The target was an Hpt domain-containing protein from Flavobacteriia, possibly a single domain of it.

Target sequence: MQSEGTYHNLETLRLTTEGDKDFEAILIQAFCEEAPGMVQGMKEAYESGNLQEMGRHAHSLKPNAQMFGIDSIRESILAVETLGKENRTTPELAGYIDEIVLVLTQVVKELE

Starting nanobody (VHH), numbered sequentially along the chain: QVQLQESGGGSVQAGGSLRLSCVASGSIDGIYLADWYRQAPGKQRELVAGITSDGLTRYGDFVKGRFTISRDNAKNTVYLQMDSLKPEDTAVYYCAAWVVDRDGDLADYWGHGTQVTVSS

Folding the sequences together gives this model.
Amino acid sequence: MQSEGTYHNLETLRLTTEGDKDFEAILIQAFCEEAPGMVQGMKEAYESGNLQEMGRHAHSLKPNAQMFGIDSIRESILAVETLGKENRTTPELAGYIDEIVLVLTQVVKELE
Amino acid sequence: QVQLQESGGGSVQAGGSLRLSCVASGSIDGIYLADWYRQAPGKQRELVAGITSDGLTRYGDFVKGRFTISRDNAKNTVYLQMDSLKPEDTAVYYCAAWVVDRDGDLADYWGHGTQVTVSS
Repeated sequence: MQSEGTYHNLETLRLTTEGDKDFEAILIQAFCEEAPGMVQGMKEAYESGNLQEMGRHAHSLKPNAQMFGIDSIRESILAVETLGKENRTTPELAGYIDEIVLVLTQVVKELE
Repeated sequence: QVQLQESGGGSVQAGGSLRLSCVASGSIDGIYLADWYRQAPGKQRELVAGITSDGLTRYGDFVKGRFTISRDNAKNTVYLQMDSLKPEDTAVYYCAAWVVDRDGDLADYWGHGTQVTVSS
């Protein structure tokens, strides 16, 4: 039984569902269906210069990143959220966004 | 600070009904998912029911269609409707929830419990 991938960890999810594998599978499927649209929304807001919307999308990723143990992008999510709230950019912003997109896309593949 | 508060417990005759409520308060975005547990004296805590943010539900085997979990997202409230109560349903009922605070952080919280007593 696989409880960990390269970029995710199901320990929190399994503690939450307490061994209910049908419920676990449903939560995994819901995440996999929603995550691509959340990531695309953040990316589109960045590309159009709508930094506050970009930050709101990053904010919305936090609960699922915690539930699915997607720890490697925690700092990038916080950075994108913070820059969005402050309505400003840095040279590093594109890199944070690229990392979030890459990792979440890979997590969906790992969970399929 | 996030808090969970249960209400609606009490004493009822076998065959009766009670409705429990669990209100999440504080600086929150919402409830990610919530469960009701119960614990009778000398027994281990057991899952009664659970509900997700999008309304998907689960129930412990002993429920057998007698209880219904629901939620009102606008009120940050989760309900447990308990029908056809039996003396073996006597327990302290606890609300447990993973709550998203205003900062987007997810954490689990437990209420203090509400007593349900079903007399024969």

All structures and binding effects described here were computed, not observed in experiments.

## Variant 1: p.Asp54Arg

Binder Asp54, in CDR2, had no consistent contact with the target. With p.Asp54Arg, the predicted effect was negative. The arginine reached target Glu34 and formed a salt bridge, a gain that did not explain the outcome. The starting design remained the running best.

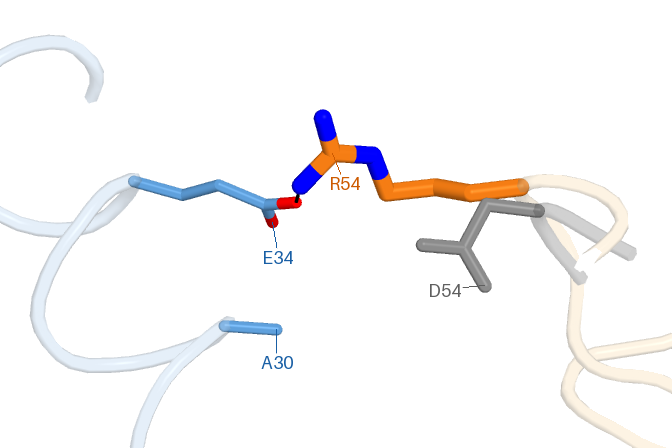
Binder p.Asp54Arg near target Ala30 and Glu34, with the old side chain gray, the new one orange and target residues blue. Each close-up shows one of several predicted models, with close polar atoms joined by dashes; the text goes by what most predictions agree on, which may be fewer bonds.

## Variant 2: p.Leu33Ala and p.Leu56Ile

Binder Leu33 (CDR1) rested against target Thr16, and binder Leu56 (CDR2) against target Ile26. When both were mutated, the modelled interface deteriorated sharply. Ile56 kept its partner, whereas Ala33 only grazed target Phe23. Lost hydrophobic bulk at position 33 was a plausible cause, though untested alone. Both mutations were dropped.

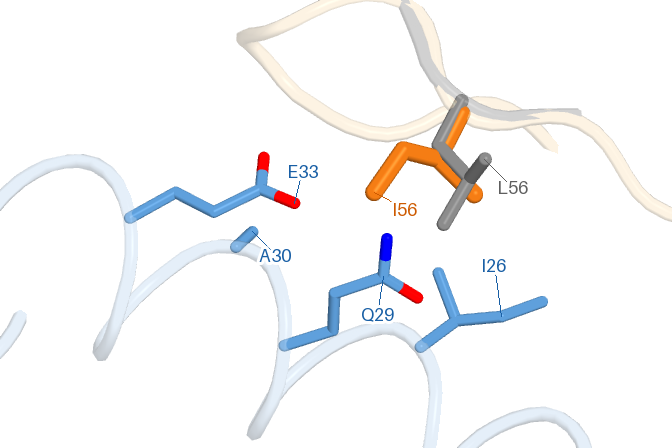
Binder p.Leu56Ile near target Ile26 and Ala30, with the old binder superimposed on the new pose.

## Variant 3: p.Asp29Val and p.Leu106Ser

Binder Asp29 (CDR1) hydrogen-bonded to target His59. Binder Leu106 (CDR3) lay against target Pro63, Gln66 and Met67, with a backbone hydrogen bond to Gln66. Predicted binding was much weaker after the two substitutions, and no reliable binding geometry emerged. Valine lacks a side-chain hydrogen-bond acceptor and serine offers little nonpolar surface, so either could have been responsible. Neither was kept.

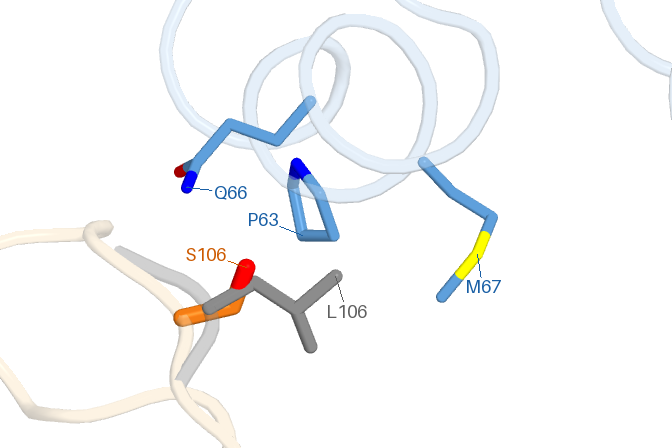
Binder p.Leu106Ser near target Pro63, Gln66 and Met67, overlaid on the earlier design's pose.

## Variant 4: p.Tyr32Phe

In CDR1, binder Tyr32 contacted target Pro63, Asn64 and Met67 and hydrogen-bonded to Asn64. Removing its hydroxyl was expected to reduce affinity greatly. Phenylalanine touched the same three residues but lost the hydrogen bond, suggesting that the ring alone was insufficient. Tyrosine stayed.

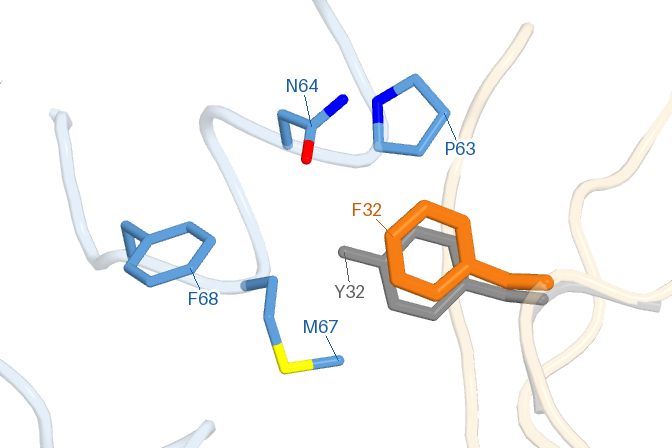
Binder p.Tyr32Phe among target Pro63, Asn64, Met67 and Phe68.

## Variant 5: p.Arg58Phe and p.Val100Leu

Binder Arg58 (CDR2) formed a salt bridge with target Asp20 and leaned on target Phe23, while binder Val100 (CDR3) met target Pro63. The pair of mutations had a negative predicted effect. Phe58 contacted target Phe23 and Ile26 without the salt bridge, and Leu100 left Pro63, merely brushing target His59. Nearby contacts also shifted, with binder Asp35 and Leu47 replacing Thr52 against Phe23. The new contacts apparently did not repay the losses, and the variant was discarded.

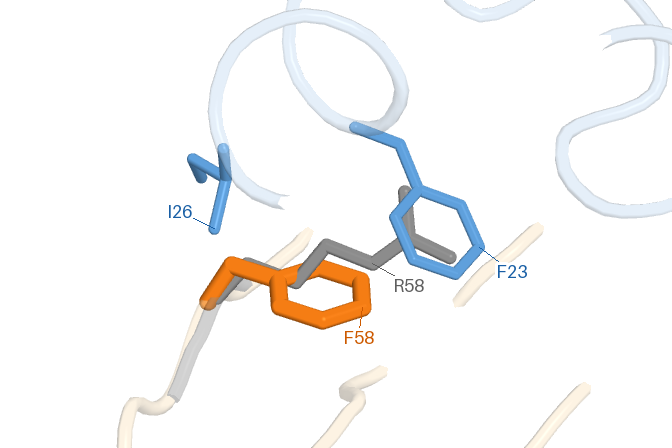
Binder p.Arg58Phe beside target Phe23 and Ile26, with the old binder superimposed on the new pose.

## Variant 6: p.Gly104Ala and p.Leu106Ala

Binder Gly104 (CDR3) skimmed target His59, Lys62, Pro63 and Gln66, next to Leu106 on its patch around target Met67. With alanine at both positions, the modelled interface deteriorated severely and the binder could not be placed reliably. Shortening leucine may have removed essential packing, or the methyl added at 104 may have crowded the loop. The running best was unchanged.

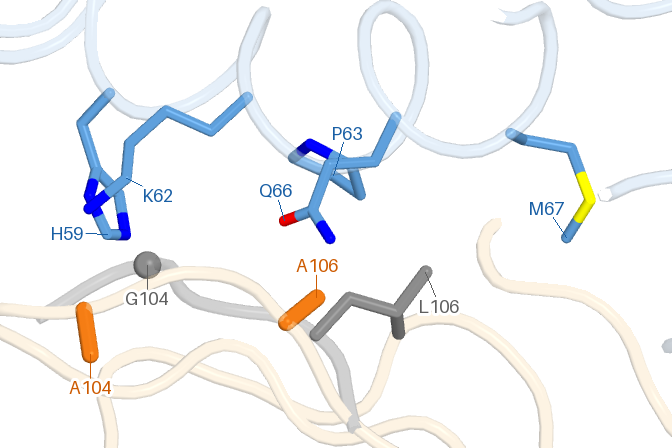
Binder p.Gly104Ala and p.Leu106Ala near target His59, Lys62, Pro63, Gln66 and Met67.

## Variant 7: p.Arg58Lys

This mutation preserved the positive charge of binder Arg58, the partner of target Asp20 and Phe23. Predicted binding was weaker. Lysine bridged to target Asp22 instead and touched Phe23 and Ile26, while binder Asp35 replaced Thr52 against Phe23. Arginine's flat guanidinium group probably supplied a geometry that charge alone could not, and arginine was retained.

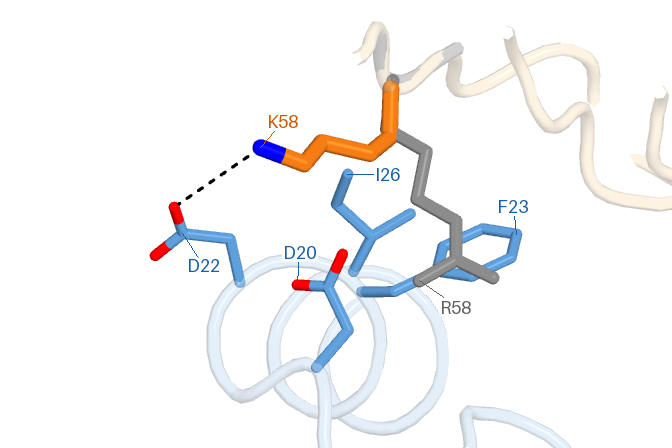
Binder p.Arg58Lys near target Asp20, Asp22, Phe23 and Ile26, with the old binder superimposed on the new pose.

## Variant 8: p.Tyr32Gly and p.Thr52Asp

Binder Tyr32 occupied the site around target Asn64, and binder Thr52 (CDR2) touched target Phe23. The predicted effect of replacing both was strongly negative, with no dependable model of the complex. Glycine removed both ring and hydroxyl, and aspartate put a charge where a nonpolar contact had been. Either could have hurt, and both were rejected.

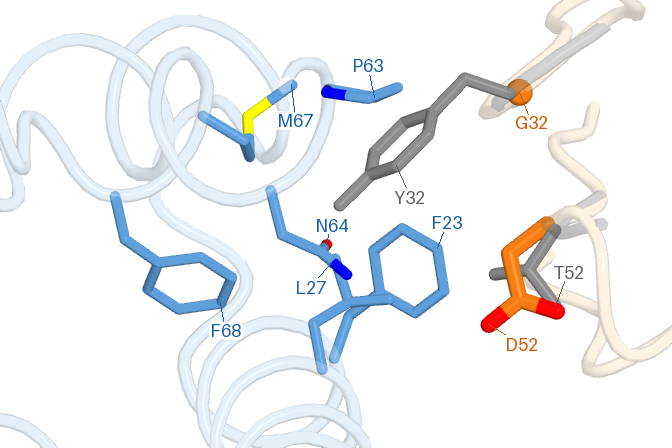
Binder p.Tyr32Gly and p.Thr52Asp near target Phe23, Leu27, Asn64 and Met67, overlaid on the earlier design's pose.

## Variant 9: p.Arg102Ser and p.Ala107Tyr

In CDR3, binder Arg102 only brushed target His59, and binder Ala107 made no lasting contact. Together, the mutations were expected to enhance affinity. Ser102 remained just as marginal and Tyr107 gained no stable partner, so the contacts offered no explanation, although an effect on loop shape was conceivable. This variant became the running best.

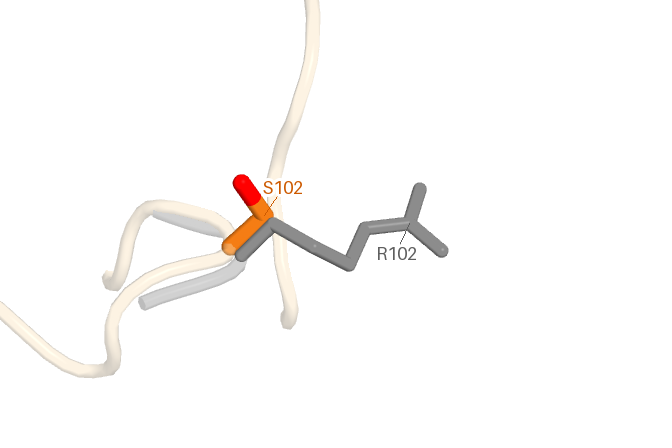
Binder p.Arg102Ser, with no target residue close enough to be drawn.

## Variant 10: p.Arg58Lys and p.Ser102Glu

Binder Arg58 engaged target Asp20 and Phe23, while Ser102 lay at the fringe of target His59. The modelled interface deteriorated with this combination. Lys58 bridged to both target Asp20 and Asp22, and Glu102 stayed peripheral. However, binder Leu33 lost target Thr16, binder Tyr37 lost target Glu18, and binder Asp54 came close to the like-charged target Glu33. These shifts may have outweighed the extra salt bridge. Neither mutation was carried forward.

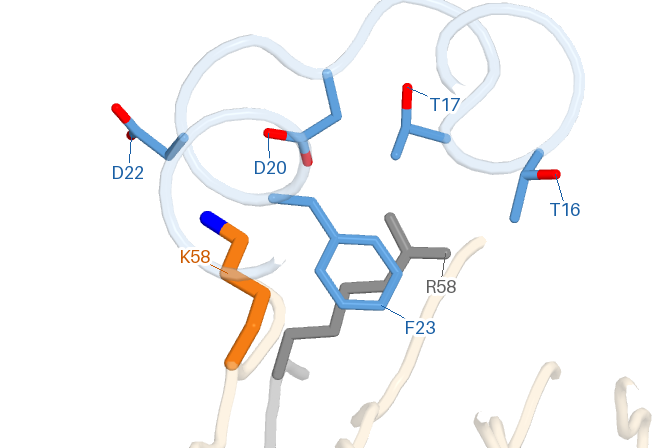
Binder p.Arg58Lys near target Thr17, Asp20, Asp22 and Phe23.

## Variant 11: p.Asp29Glu and p.Leu56Asp

Binder Asp29 hydrogen-bonded to target His59, and binder Leu56 sat against target Ile26. Predicted binding was stronger with both replaced. Glu29 kept the hydrogen bond and also lay against the histidine, probably thanks to its extra methylene. Asp56 still contacted Ile26. This comparison could not separate their contributions, and both entered the running best.

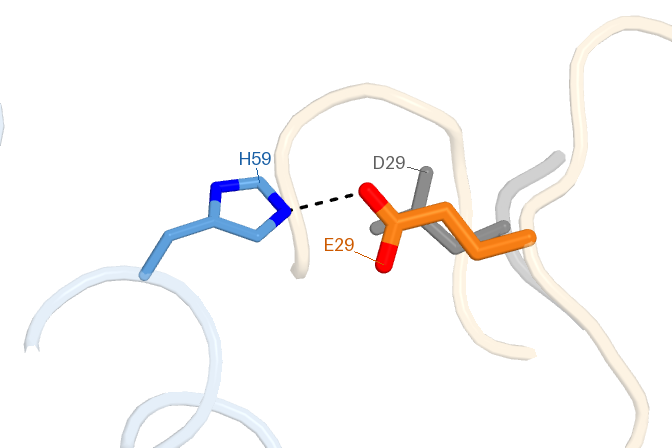
Binder p.Asp29Glu beside target His59.

## Variant 12: p.Glu29Trp and p.Ser102Arg

Both binder positions faced target His59, Glu29 closely and with a hydrogen bond, Ser102 only faintly. The two mutations were expected to reduce affinity substantially, and the binder's placement became uncertain. Because Arg102 had been compatible with the starting complex, the bulky tryptophan and lost carboxylate were the likelier cause, though this was not isolated. Both were discarded.

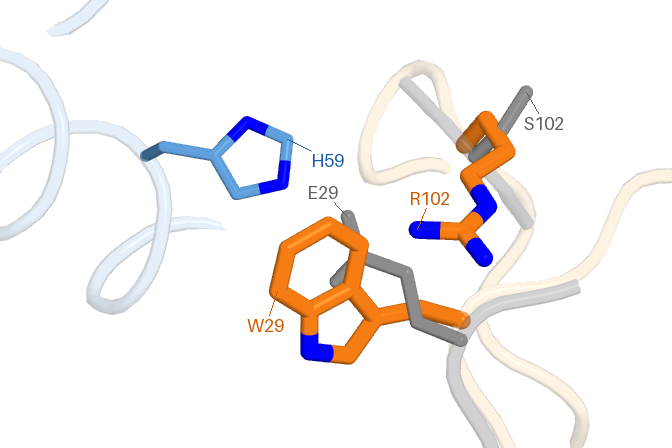
Binder p.Glu29Trp and p.Ser102Arg near target His59, overlaid on the earlier design's pose.

## Variant 13: p.Gly104Lys and p.Asp105Trp

Binder Gly104 and Asp105 (CDR3) lightly touched target Lys62 and Gln66, with Gly104 also near His59 and Pro63. Here the predicted effect was strongly negative, and no trustworthy arrangement was found. Two large side chains may have overfilled the space, while the shift toward positive charge may have repelled target Lys62. The running best stood.

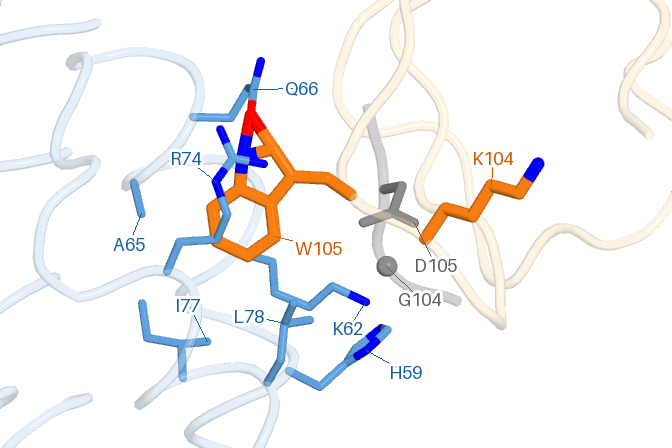
Binder p.Gly104Lys and p.Asp105Trp near target His59, Lys62, Gln66 and Arg74.

## Variant 14: p.Asp54Arg

In the running best, binder Asp54 just grazed target Ala30. On substitution with arginine, the modelled interface improved. Arg54 lay across Ala30 and formed salt bridges with both target Glu33 and Glu34, suiting this acidic stretch of helix. In variant 1 it had bridged only to Glu34, so the intervening mutations had perhaps positioned the loop differently. Arg54 joined the running best.

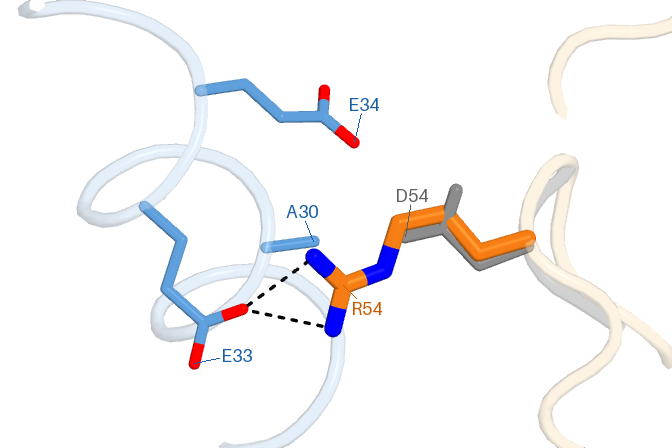
Binder p.Asp54Arg beside target Ala30, Glu33 and Glu34.

## Variant 15: p.Thr52Val

Binder Thr52 now contacted target Phe23 and Leu27. Exchanging its hydroxyl for a methyl gave weaker predicted binding. Valine kept both contacts, but binder framework residue Tyr37 lost target Glu18. The local contacts did not explain the result, although the hydroxyl may have helped shape CDR2. Threonine was kept.

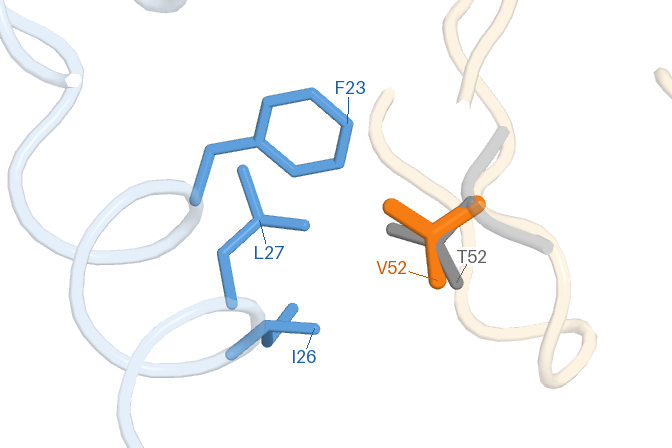
Binder p.Thr52Val near target Phe23, Ile26 and Leu27.

## Variant 16: p.Asp56Leu

Binder Asp56 rested on target Ile26. Restoring the original leucine was expected to reduce affinity markedly. Leucine touched the same residue, so the contacts gave no reason. Aspartate might have steadied the loop between binder Arg54 and Arg58. This single reversion showed that the predictions favored it in this background, and Asp56 stayed.

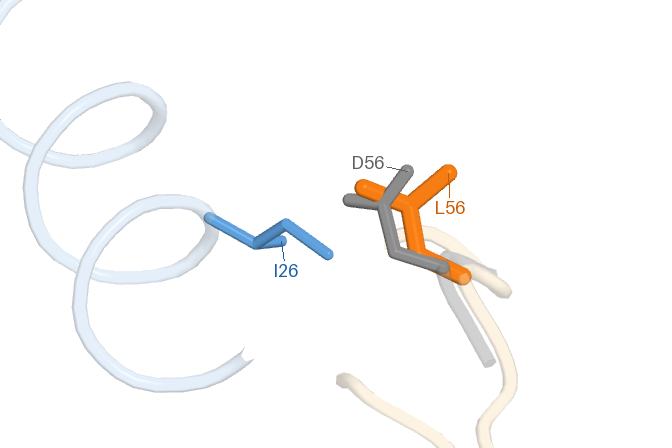
Binder p.Asp56Leu beside target Ile26.

## Variant 17: p.Tyr32Glu

Binder Tyr32 still contacted target Pro63 and Met67 and hydrogen-bonded to target Asn64. With glutamate, the predicted effect was negative. Glu32 made only glancing contact with Met67, and binder Trp98 lost both its contact with Met67 and its hydrogen bond to target Thr16. Tyrosine probably served its own site while also supporting Trp98. The mutation was not adopted.

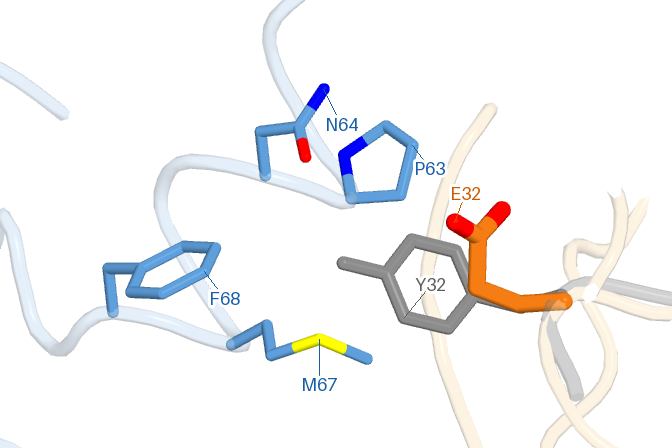
Binder p.Tyr32Glu among target Pro63, Asn64, Met67 and Phe68.

## The resulting design

The overall best was variant 14, carrying p.Asp29Glu, p.Asp54Arg, p.Leu56Asp, p.Arg102Ser and p.Ala107Tyr. Its interface was modelled with confidence, and its predicted binding was much stronger than that of the starting design.

Final sequence: QVQLQESGGGSVQAGGSLRLSCVASGSIEGIYLADWYRQAPGKQRELVAGITSRGDTRYGDFVKGRFTISRDNAKNTVYLQMDSLKPEDTAVYYCAAWVVDSDGDLYDYWGHGTQVTVSS

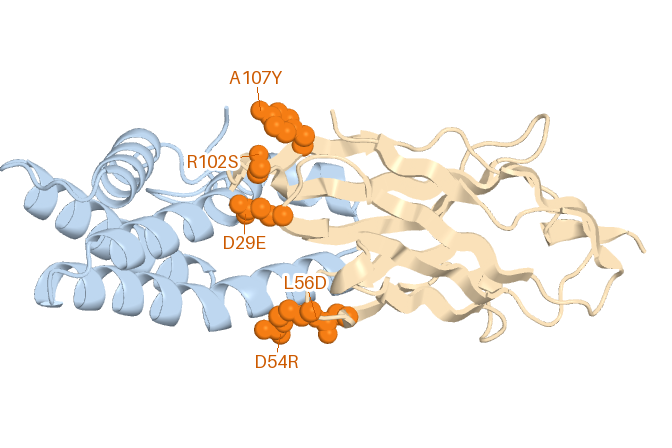
The final complex, with the target pale blue, the binder pale orange and side chains that differ from the start shown as orange spheres.

On the target surface around Pro63, Asn64 and Met67, the predictions favored binder Tyr32, with both ring and hydroxyl, alongside nonpolar Trp98, Val100 and Leu106. Trp98 and binder Leu33 covered target Thr16, while the binder backbone at 103 and 106 hydrogen-bonded to target Lys62 and Gln66. Target His59 was suited by a binder carboxylate at 29. Of these binder positions, only 32 was mutated alone.

Along the target's other contact surface, the predictions favored binder Arg58 at Asp20 and Phe23, Thr52 at Phe23 and Leu27, and Asp56 at Ile26. Binder Arg54 helped in the later background, where it reached both target Glu33 and Glu34. Binder Ser102 and Tyr107 were favored as a pair, without a clear contact role.

The predictions argued against seemingly conservative binder swaps: phenylalanine at 32, valine at 52 and lysine at 58. They also disfavored combinations that shortened Leu33 or Leu106, removed the carboxylate at 29, or added bulk at 104 and 105.